The target is an EF-hand domain-containing protein from a Deltaproteobacteria bacterium: MSIIDLTNMAMEDTFEATILPKGEEAKLRLINIVTGTDKNNEAYMMPFFESVDDPYCKEFGDYLPLPNSDMSPKKLNDSKNRINSFLAAFDIDGSKEIVIEEVRGNEGWAILGIGTDQSDQPVNKISRYSSGQ

The starting binder is a 67-residue minibinder: QSPEEDERDADLMIEMYLLLRDMALQGVRKADVKAVGDALEAKHDLLASAPIMKGLTDEGVFAPGDQ

In silico complex, binder last:
Amino acid sequence: MSIIDLTNMAMEDTFEATILPKGEEAKLRLINIVTGTDKNNEAYMMPFFESVDDPYCKEFGDYLPLPNSDMSPKKLNDSKNRINSFLAAFDIDGSKEIVIEEVRGNEGWAILGIGTDQSDQPVNKISRYSSGQ
Amino acid sequence: QSPEEDERDADLMIEMYLLLRDMALQGVRKADVKAVGDALEAKHDLLASAPIMKGLTDEGVFAPGDQ
């Protein structure tokens, strides 16, 4: 006879993933940066983050189109400003080639928002990167 | 393409990474994670899943020797 015994496993001691508050600064750790090209062959990077202070917080990311000559002047400026803010927040030197494995684990601050995923569940997003902590 | 469609596409790419990463962290073999990525790419008309698979491999979330 096979049995399953859960009596010593504290099965009611569970938790749900945390979503950090909208509009507040949060300390983040950079998990990874993914780079690629979109369906129009335009380059992007996607940094991904975890909360330094809340291990139960769901990971989340950002999507950063890289500057290119086809962008309008406003779009180009917005791209550069958001990227520069990201690099500064996470102590990444943008004046030379960025080696992703060397910057994994870097910490930085950002103001967070809350969006919804494709399952209509809440997920944090980057409202803006913080300029100094 | 409209700003709303661009934001939706970006959100889908972010969600794809997080889904495939969760699978890898749970011990799903790299080939099976890639198969899911390829299926999502085909179903949603997303760009290639290859950048995500490279990023996950470089992060080190797959078991040693998993090709």

The site is a surface of beta strands bordered by loops. Binder helix 1 lies across the target's hydrophobic Val34, Met46, Phe48 and Tyr63, while helix 3 rests near target Asn32 and Gly36. All structures and effects on binding described here are computed, and none has been checked by experiment. Each round mutates the incumbent, the best design so far.

## Round 1: I52R/E59K

In binder helix 3, Ile52 grazes target Val34 and Glu59 rests against target Asn32. With I52R/E59K, the binder's hold is predicted to loosen. Arg52 finds no steady partner, Lys59 only brushes target Ile100, and the binder shifts, losing helix 1 contacts with target Gln118. Either mutation could be responsible.

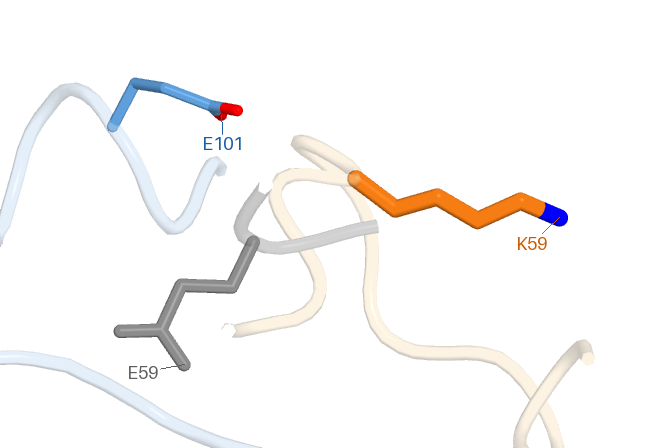
E59K near target Glu101, with the old binder laid onto the new pose, the old side chain gray, the new one orange and the target residue blue. Here and below, any dashes link polar atoms that lie close in one sampled model; the text goes by what most predictions agree on, which may be fewer bonds.

## Round 2: R21L/D58W

Binder Arg21 forms a salt bridge with target Glu59, and binder Asp58 grazes target Arg104. If tested, R21L/D58W should come out far behind the incumbent. No reliable pose emerges. Leucine cannot keep the salt bridge, a plausible cost, although the bulky tryptophan may contribute.

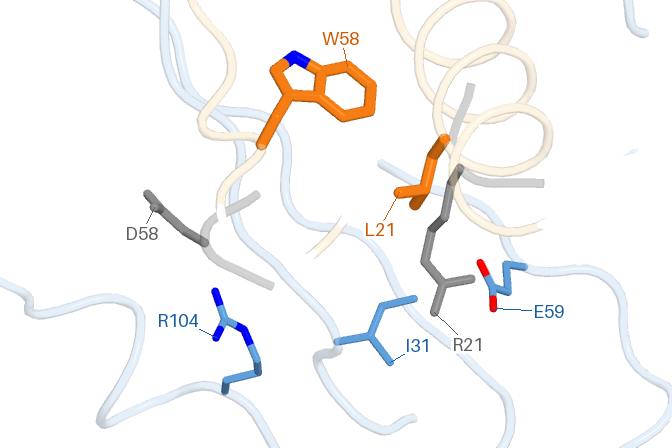
R21L/D58W with target Ile31, Glu59 and Arg104.

## Round 3: I14R/E59D

Binder Ile14 sits against target Phe48, Gly61 and Asp62, and binder Glu59 against target Asn32. I14R/E59D likely makes a far poorer binder than the incumbent. Its placement is uncertain. Burying a charge beside target Phe48 could be costly, but the shorter aspartate may matter too.

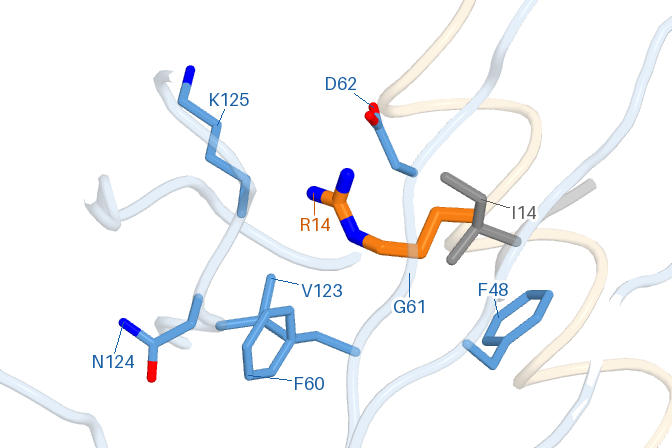
I14R with target Phe48, Gly61, Asp62 and Lys125.

## Round 4: Y17L/G55V

Binder Tyr17 lies against target Val34 and Phe48 and hydrogen-bonds to target Asn32, as does the backbone of binder Gly55. In the Y17L/G55V variant, modelled binding is weaker than in the incumbent. Leu17 meets target Met46 and Phe48, and Val55 meets target Val34. This packing apparently cannot repay the lost hydrogen bonds.

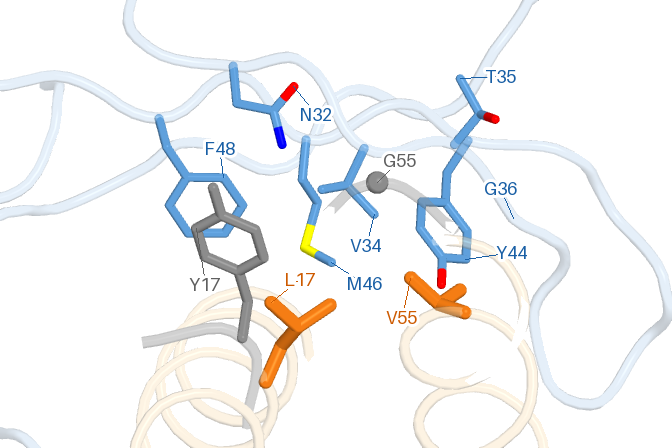
Y17L/G55V with target Asn32, Val34, Met46 and Phe48.

## Round 5: L18I/E59R

Binder Leu18 contacts target Phe48 and Glu59, while the binder's own Glu59 contacts target Asn32. L18I/E59R is predicted to underperform the incumbent. Ile18 keeps only Phe48, Arg59 skims target Asn32 and Arg104, and binder Gly55 loses its hydrogen bond. Both helices may fit less closely.

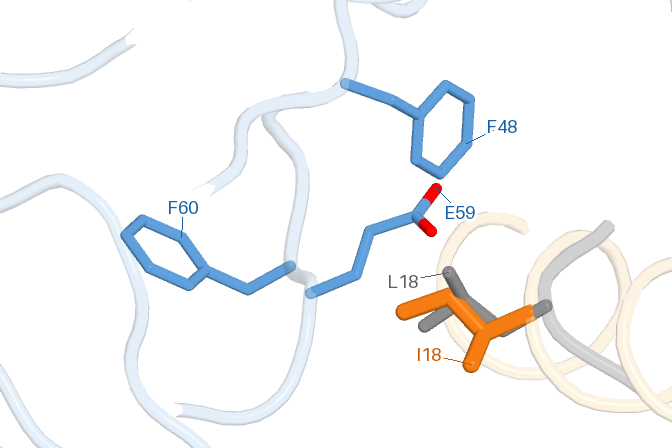
L18I with target Phe48, Glu59 and Phe60.

## Round 6: I52E

Binder Ile52 makes only glancing contact with target Val34. With I52E, the computed grip loosens. Glu52 merely brushes that strand and target Tyr44, and the binder shifts, losing its contact with target Gly36 and the Gly55 hydrogen bond. A charge may suit this partly hydrophobic spot poorly, which would also fit round 1.

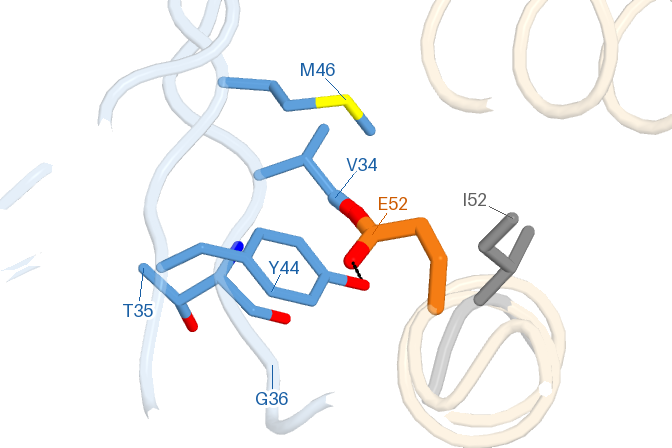
I52E near target Val34, Gly36 and Tyr44, with the old binder laid onto the new pose.

## Round 7: D58L

Binder Asp58 lies just within reach of target Arg104. D58L should finish behind the incumbent if tested. Leu58 has no lasting contact, the pose moves, and binder Gly55 and Glu59 lose contacts with target Asn32. The aspartate may help position helix 3 by attracting the arginine.

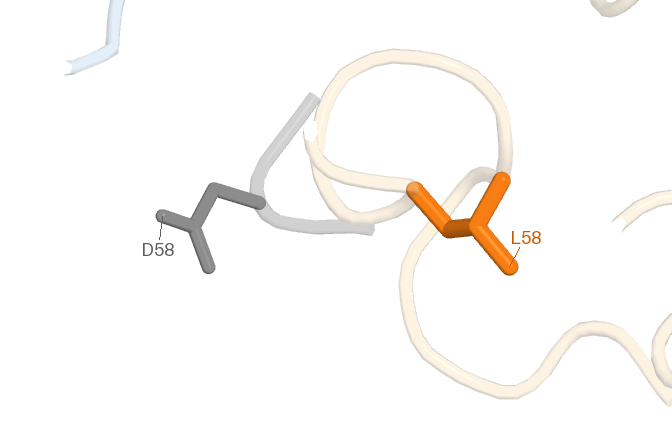
D58L, with the old binder laid onto the new pose and no target residue close enough to draw.

## Round 8: I14L/L56K/E59H

Binder Ile14 nestles by target Phe48, Gly61 and Asp62; binder Leu56 has no steady partner, and binder Glu59 meets target Asn32. I14L/L56K/E59H is expected to give a far poorer binder. Without a dependable pose, contacts cannot explain why or single out a mutation.

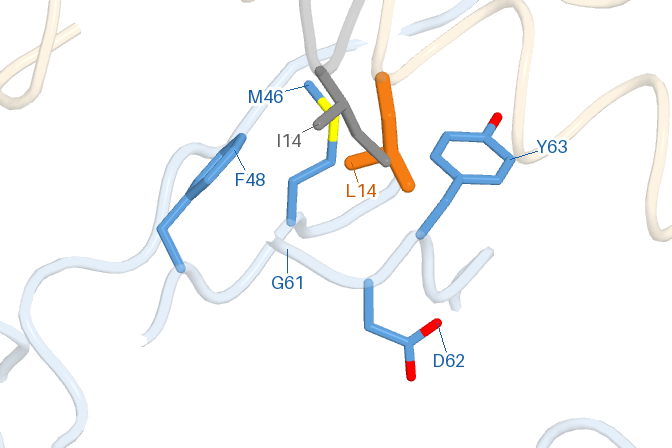
I14L with target Met46, Phe48, Gly61 and Asp62.

## Round 9: E15H/Y17W

Binder Glu15 contacts target Asp117 and hydrogen-bonds to the backbone of target Gln118, while binder Tyr17 spans target Asn32, Val34 and Phe48. In the E15H/Y17W variant, predicted binding is about as strong as in the incumbent, which stays. His15 meets target Asp117 and Val123, and Trp17 covers target Val34, Met46 and Phe48. Broader packing and a new hydrogen bond from binder Glu59 to Asn32 may offset the bonds lost.

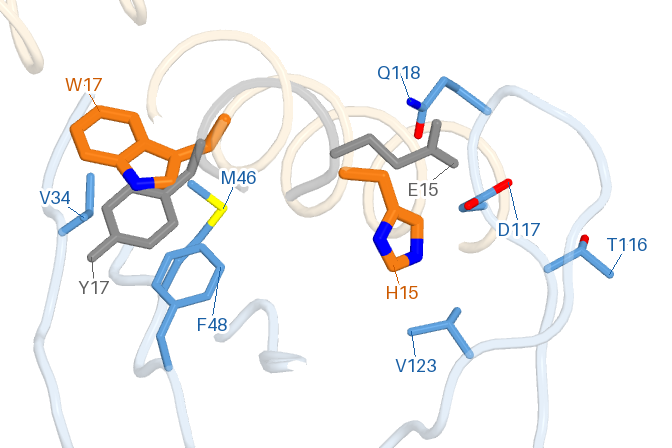
E15H/Y17W with target Val34, Met46, Phe48, Asp117 and Val123.

## Round 10: R21M/I52K

Binder Arg21 pairs with target Glu59, and binder Ile52 brushes target Val34. R21M/I52K is computed to underperform the incumbent by a wide margin. No trustworthy pose results. Losing the salt bridge and charging position 52 both echo earlier setbacks, so either could contribute.

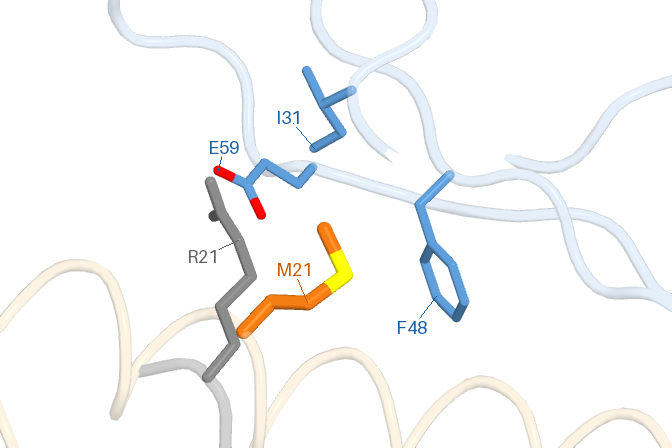
R21M with target Ile31, Phe48 and Glu59.

## Round 11: D6R/L46G/L47N

Binder Asp6 in helix 1 and Leu46 in a loop have no steady contacts, while neighbouring Leu47 grazes target Lys39. With D6R/L46G/L47N, the predicted hold tightens greatly, and this becomes the incumbent.

Arg6 forms a salt bridge with target Glu42, despite lying near target Lys75. Gly46 and Asn47 lightly touch the region around target Lys39. Binder Gln1 and Glu59 gain hydrogen bonds to target Asn40 and Asn32, respectively. The charge pair or a more polar loop could explain the gain, but their effects are not separated.

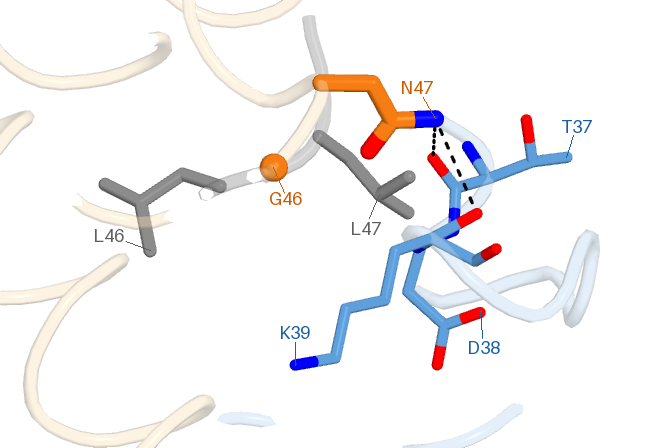
L46G/L47N with target Thr37, Asp38 and Lys39.

## Round 12: Q1L

At the binder's tip, Gln1 now hydrogen-bonds to target Asn40. If tested, Q1L should trail the incumbent. Leu1 only skims target Lys39 and Asn40. Its side chain cannot hydrogen-bond, which probably explains the loss.

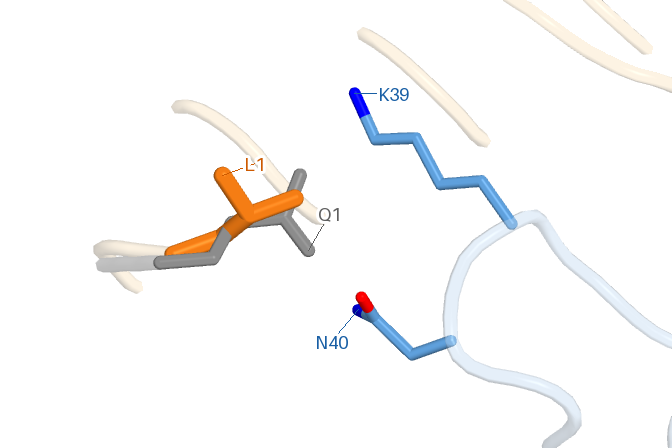
Q1L with target Lys39 and Asn40.

## Round 13: M13P/E59D

Binder Met13 lies against target Met46 and Tyr63, and binder Glu59 hydrogen-bonds to target Asn32. M13P/E59D likely yields a much poorer binder than the incumbent. The model cannot place it reliably. Proline may disrupt helix 1, and aspartate may be too short to reach Asn32.

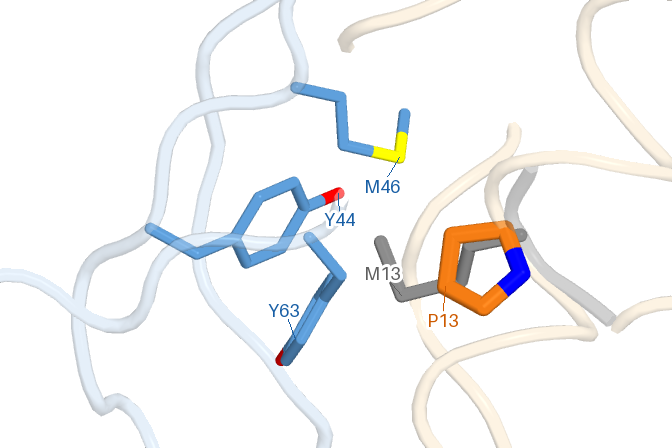
M13P with target Tyr44, Met46 and Tyr63.

## Round 14: N47S/G55E

Binder Asn47 brushes target Thr37, Asp38 and Lys39, while the backbone of binder Gly55 bonds to target Asn32. In the N47S/G55E variant, computed binding is far weaker than in the incumbent. Glu55 keeps the backbone bond, meets target Val34 and adds a salt bridge to target Arg104. However, Ser47 has no steady contact, binder Ile14 leaves target Tyr63, and binder Pro51 leaves target Gly36. These losses may outweigh the additions.

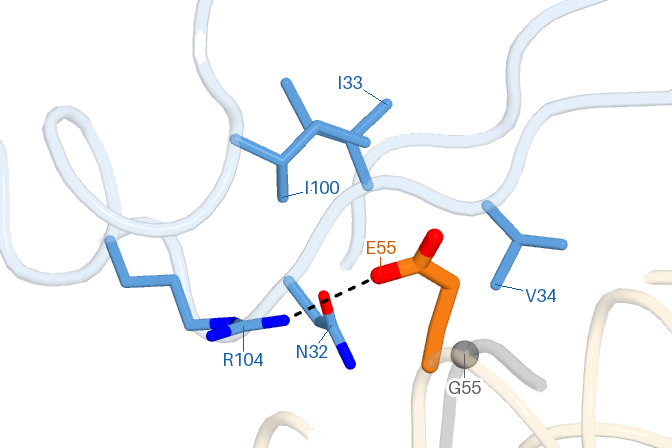
G55E with target Asn32, Val34 and Arg104.

## Round 15: L25K/P51A

Binder Leu25 in helix 1 has no steady partner, and Pro51 in helix 3 rests on target Gly36. L25K/P51A is predicted to outperform the incumbent and replaces it. Lys25 forms a salt bridge with target Glu59, Ala51 touches the target only lightly, and binder Asp45 gains a backbone hydrogen bond to target Lys39. Binder Glu59 loses its hydrogen bond. The added charge pair is a plausible cause of the gain, though neither mutation is tried alone.

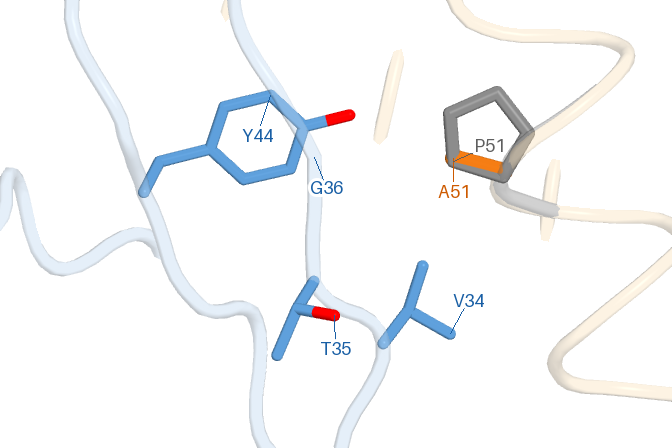
P51A with target Val34, Thr35, Gly36 and Tyr44.

## Round 16: R6Y/L18H

Binder Arg6 touches target Asn40 and pairs with target Glu42, while binder Leu18 contacts target Phe48, Glu59 and Phe60. With R6Y/L18H, the modelled hold loosens sharply. Tyr6 lies against target Tyr63 and Pro65 instead, His18 misses Phe60, and binder Asp45 loses its backbone bond. The missing salt bridge and a polar ring among phenylalanines may both hurt.

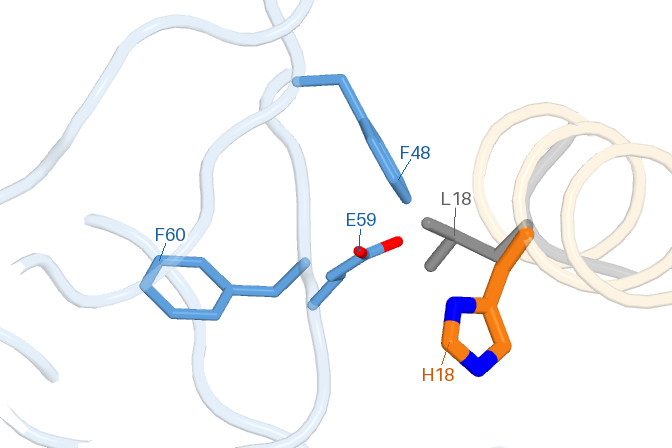
L18H with target Phe48, Glu59 and Phe60.

## Round 17: G46L

Binder Gly46 grazes target Lys39, and G46L restores the original leucine. If tested, it should come out ahead of the incumbent, so it is kept. Leu46 has no steady target contact, but binder Asp45 gains a salt bridge to Lys39 and binder Glu59 regains its hydrogen bond to target Asn32. Leucine may act indirectly by steadying the loop. This suggests that round 11 owes its gain to D6R, L47N or both.

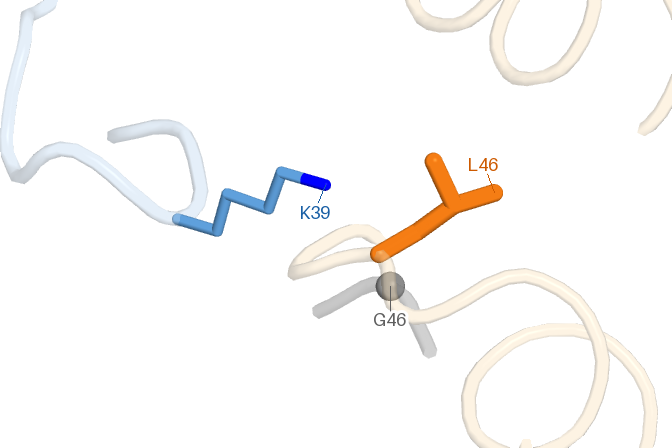
G46L with target Lys39.

## What this target wants

The best design carries D6R/L25K/L47N/P51A and is predicted to bind far better than the start, with a confidently modelled interface: QSPEERERDADLMIEMYLLLRDMAKQGVRKADVKAVGDALEAKHDLNASAAIMKGLTDEGVFAPGDQ

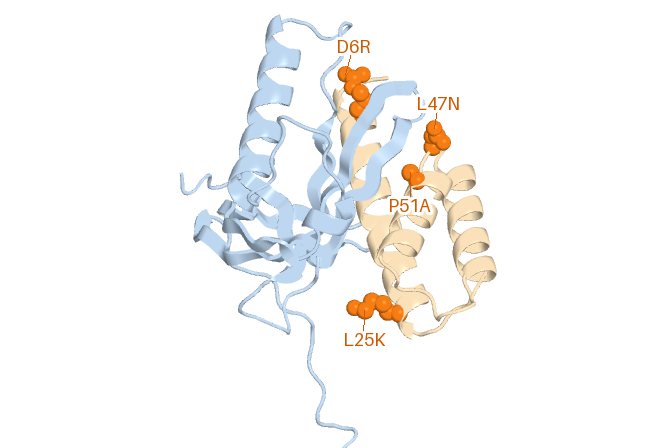
The final complex, with the target pale blue, the binder pale orange and side chains that differ from the start as orange spheres.

The predictions favor a hydrophobic face on binder helix 1, with Met13, Ile14, Tyr17 and Leu18 covering the patch around target Met46, Phe48 and Tyr63. Position 17 appears to suit a large aromatic side chain. Further along, positive residues at binder positions 21 and 25 pair with target Glu59.

Around this core, they favor polar partners. Binder Tyr17, Glu59 and the Gly55 backbone hydrogen-bond to target Asn32, and binder Asp58 makes a backbone bond with target Arg104. Binder Gln1, Asp9, Asp45 and Asn47 engage the target stretch from Thr37 to Asn40. The binder also keeps Leu46 and Arg6, although neither is among the main final contacts.

The predictions argue against glutamate at binder position 52, leucine at 1 or 58, and glycine at 46. Less certainly, since those mutations come in combinations, they discourage removing Arg21, replacing Gly55 or binder Glu59, and putting charge or proline into the hydrophobic face. A new salt bridge appears worthwhile only when the surrounding fit survives.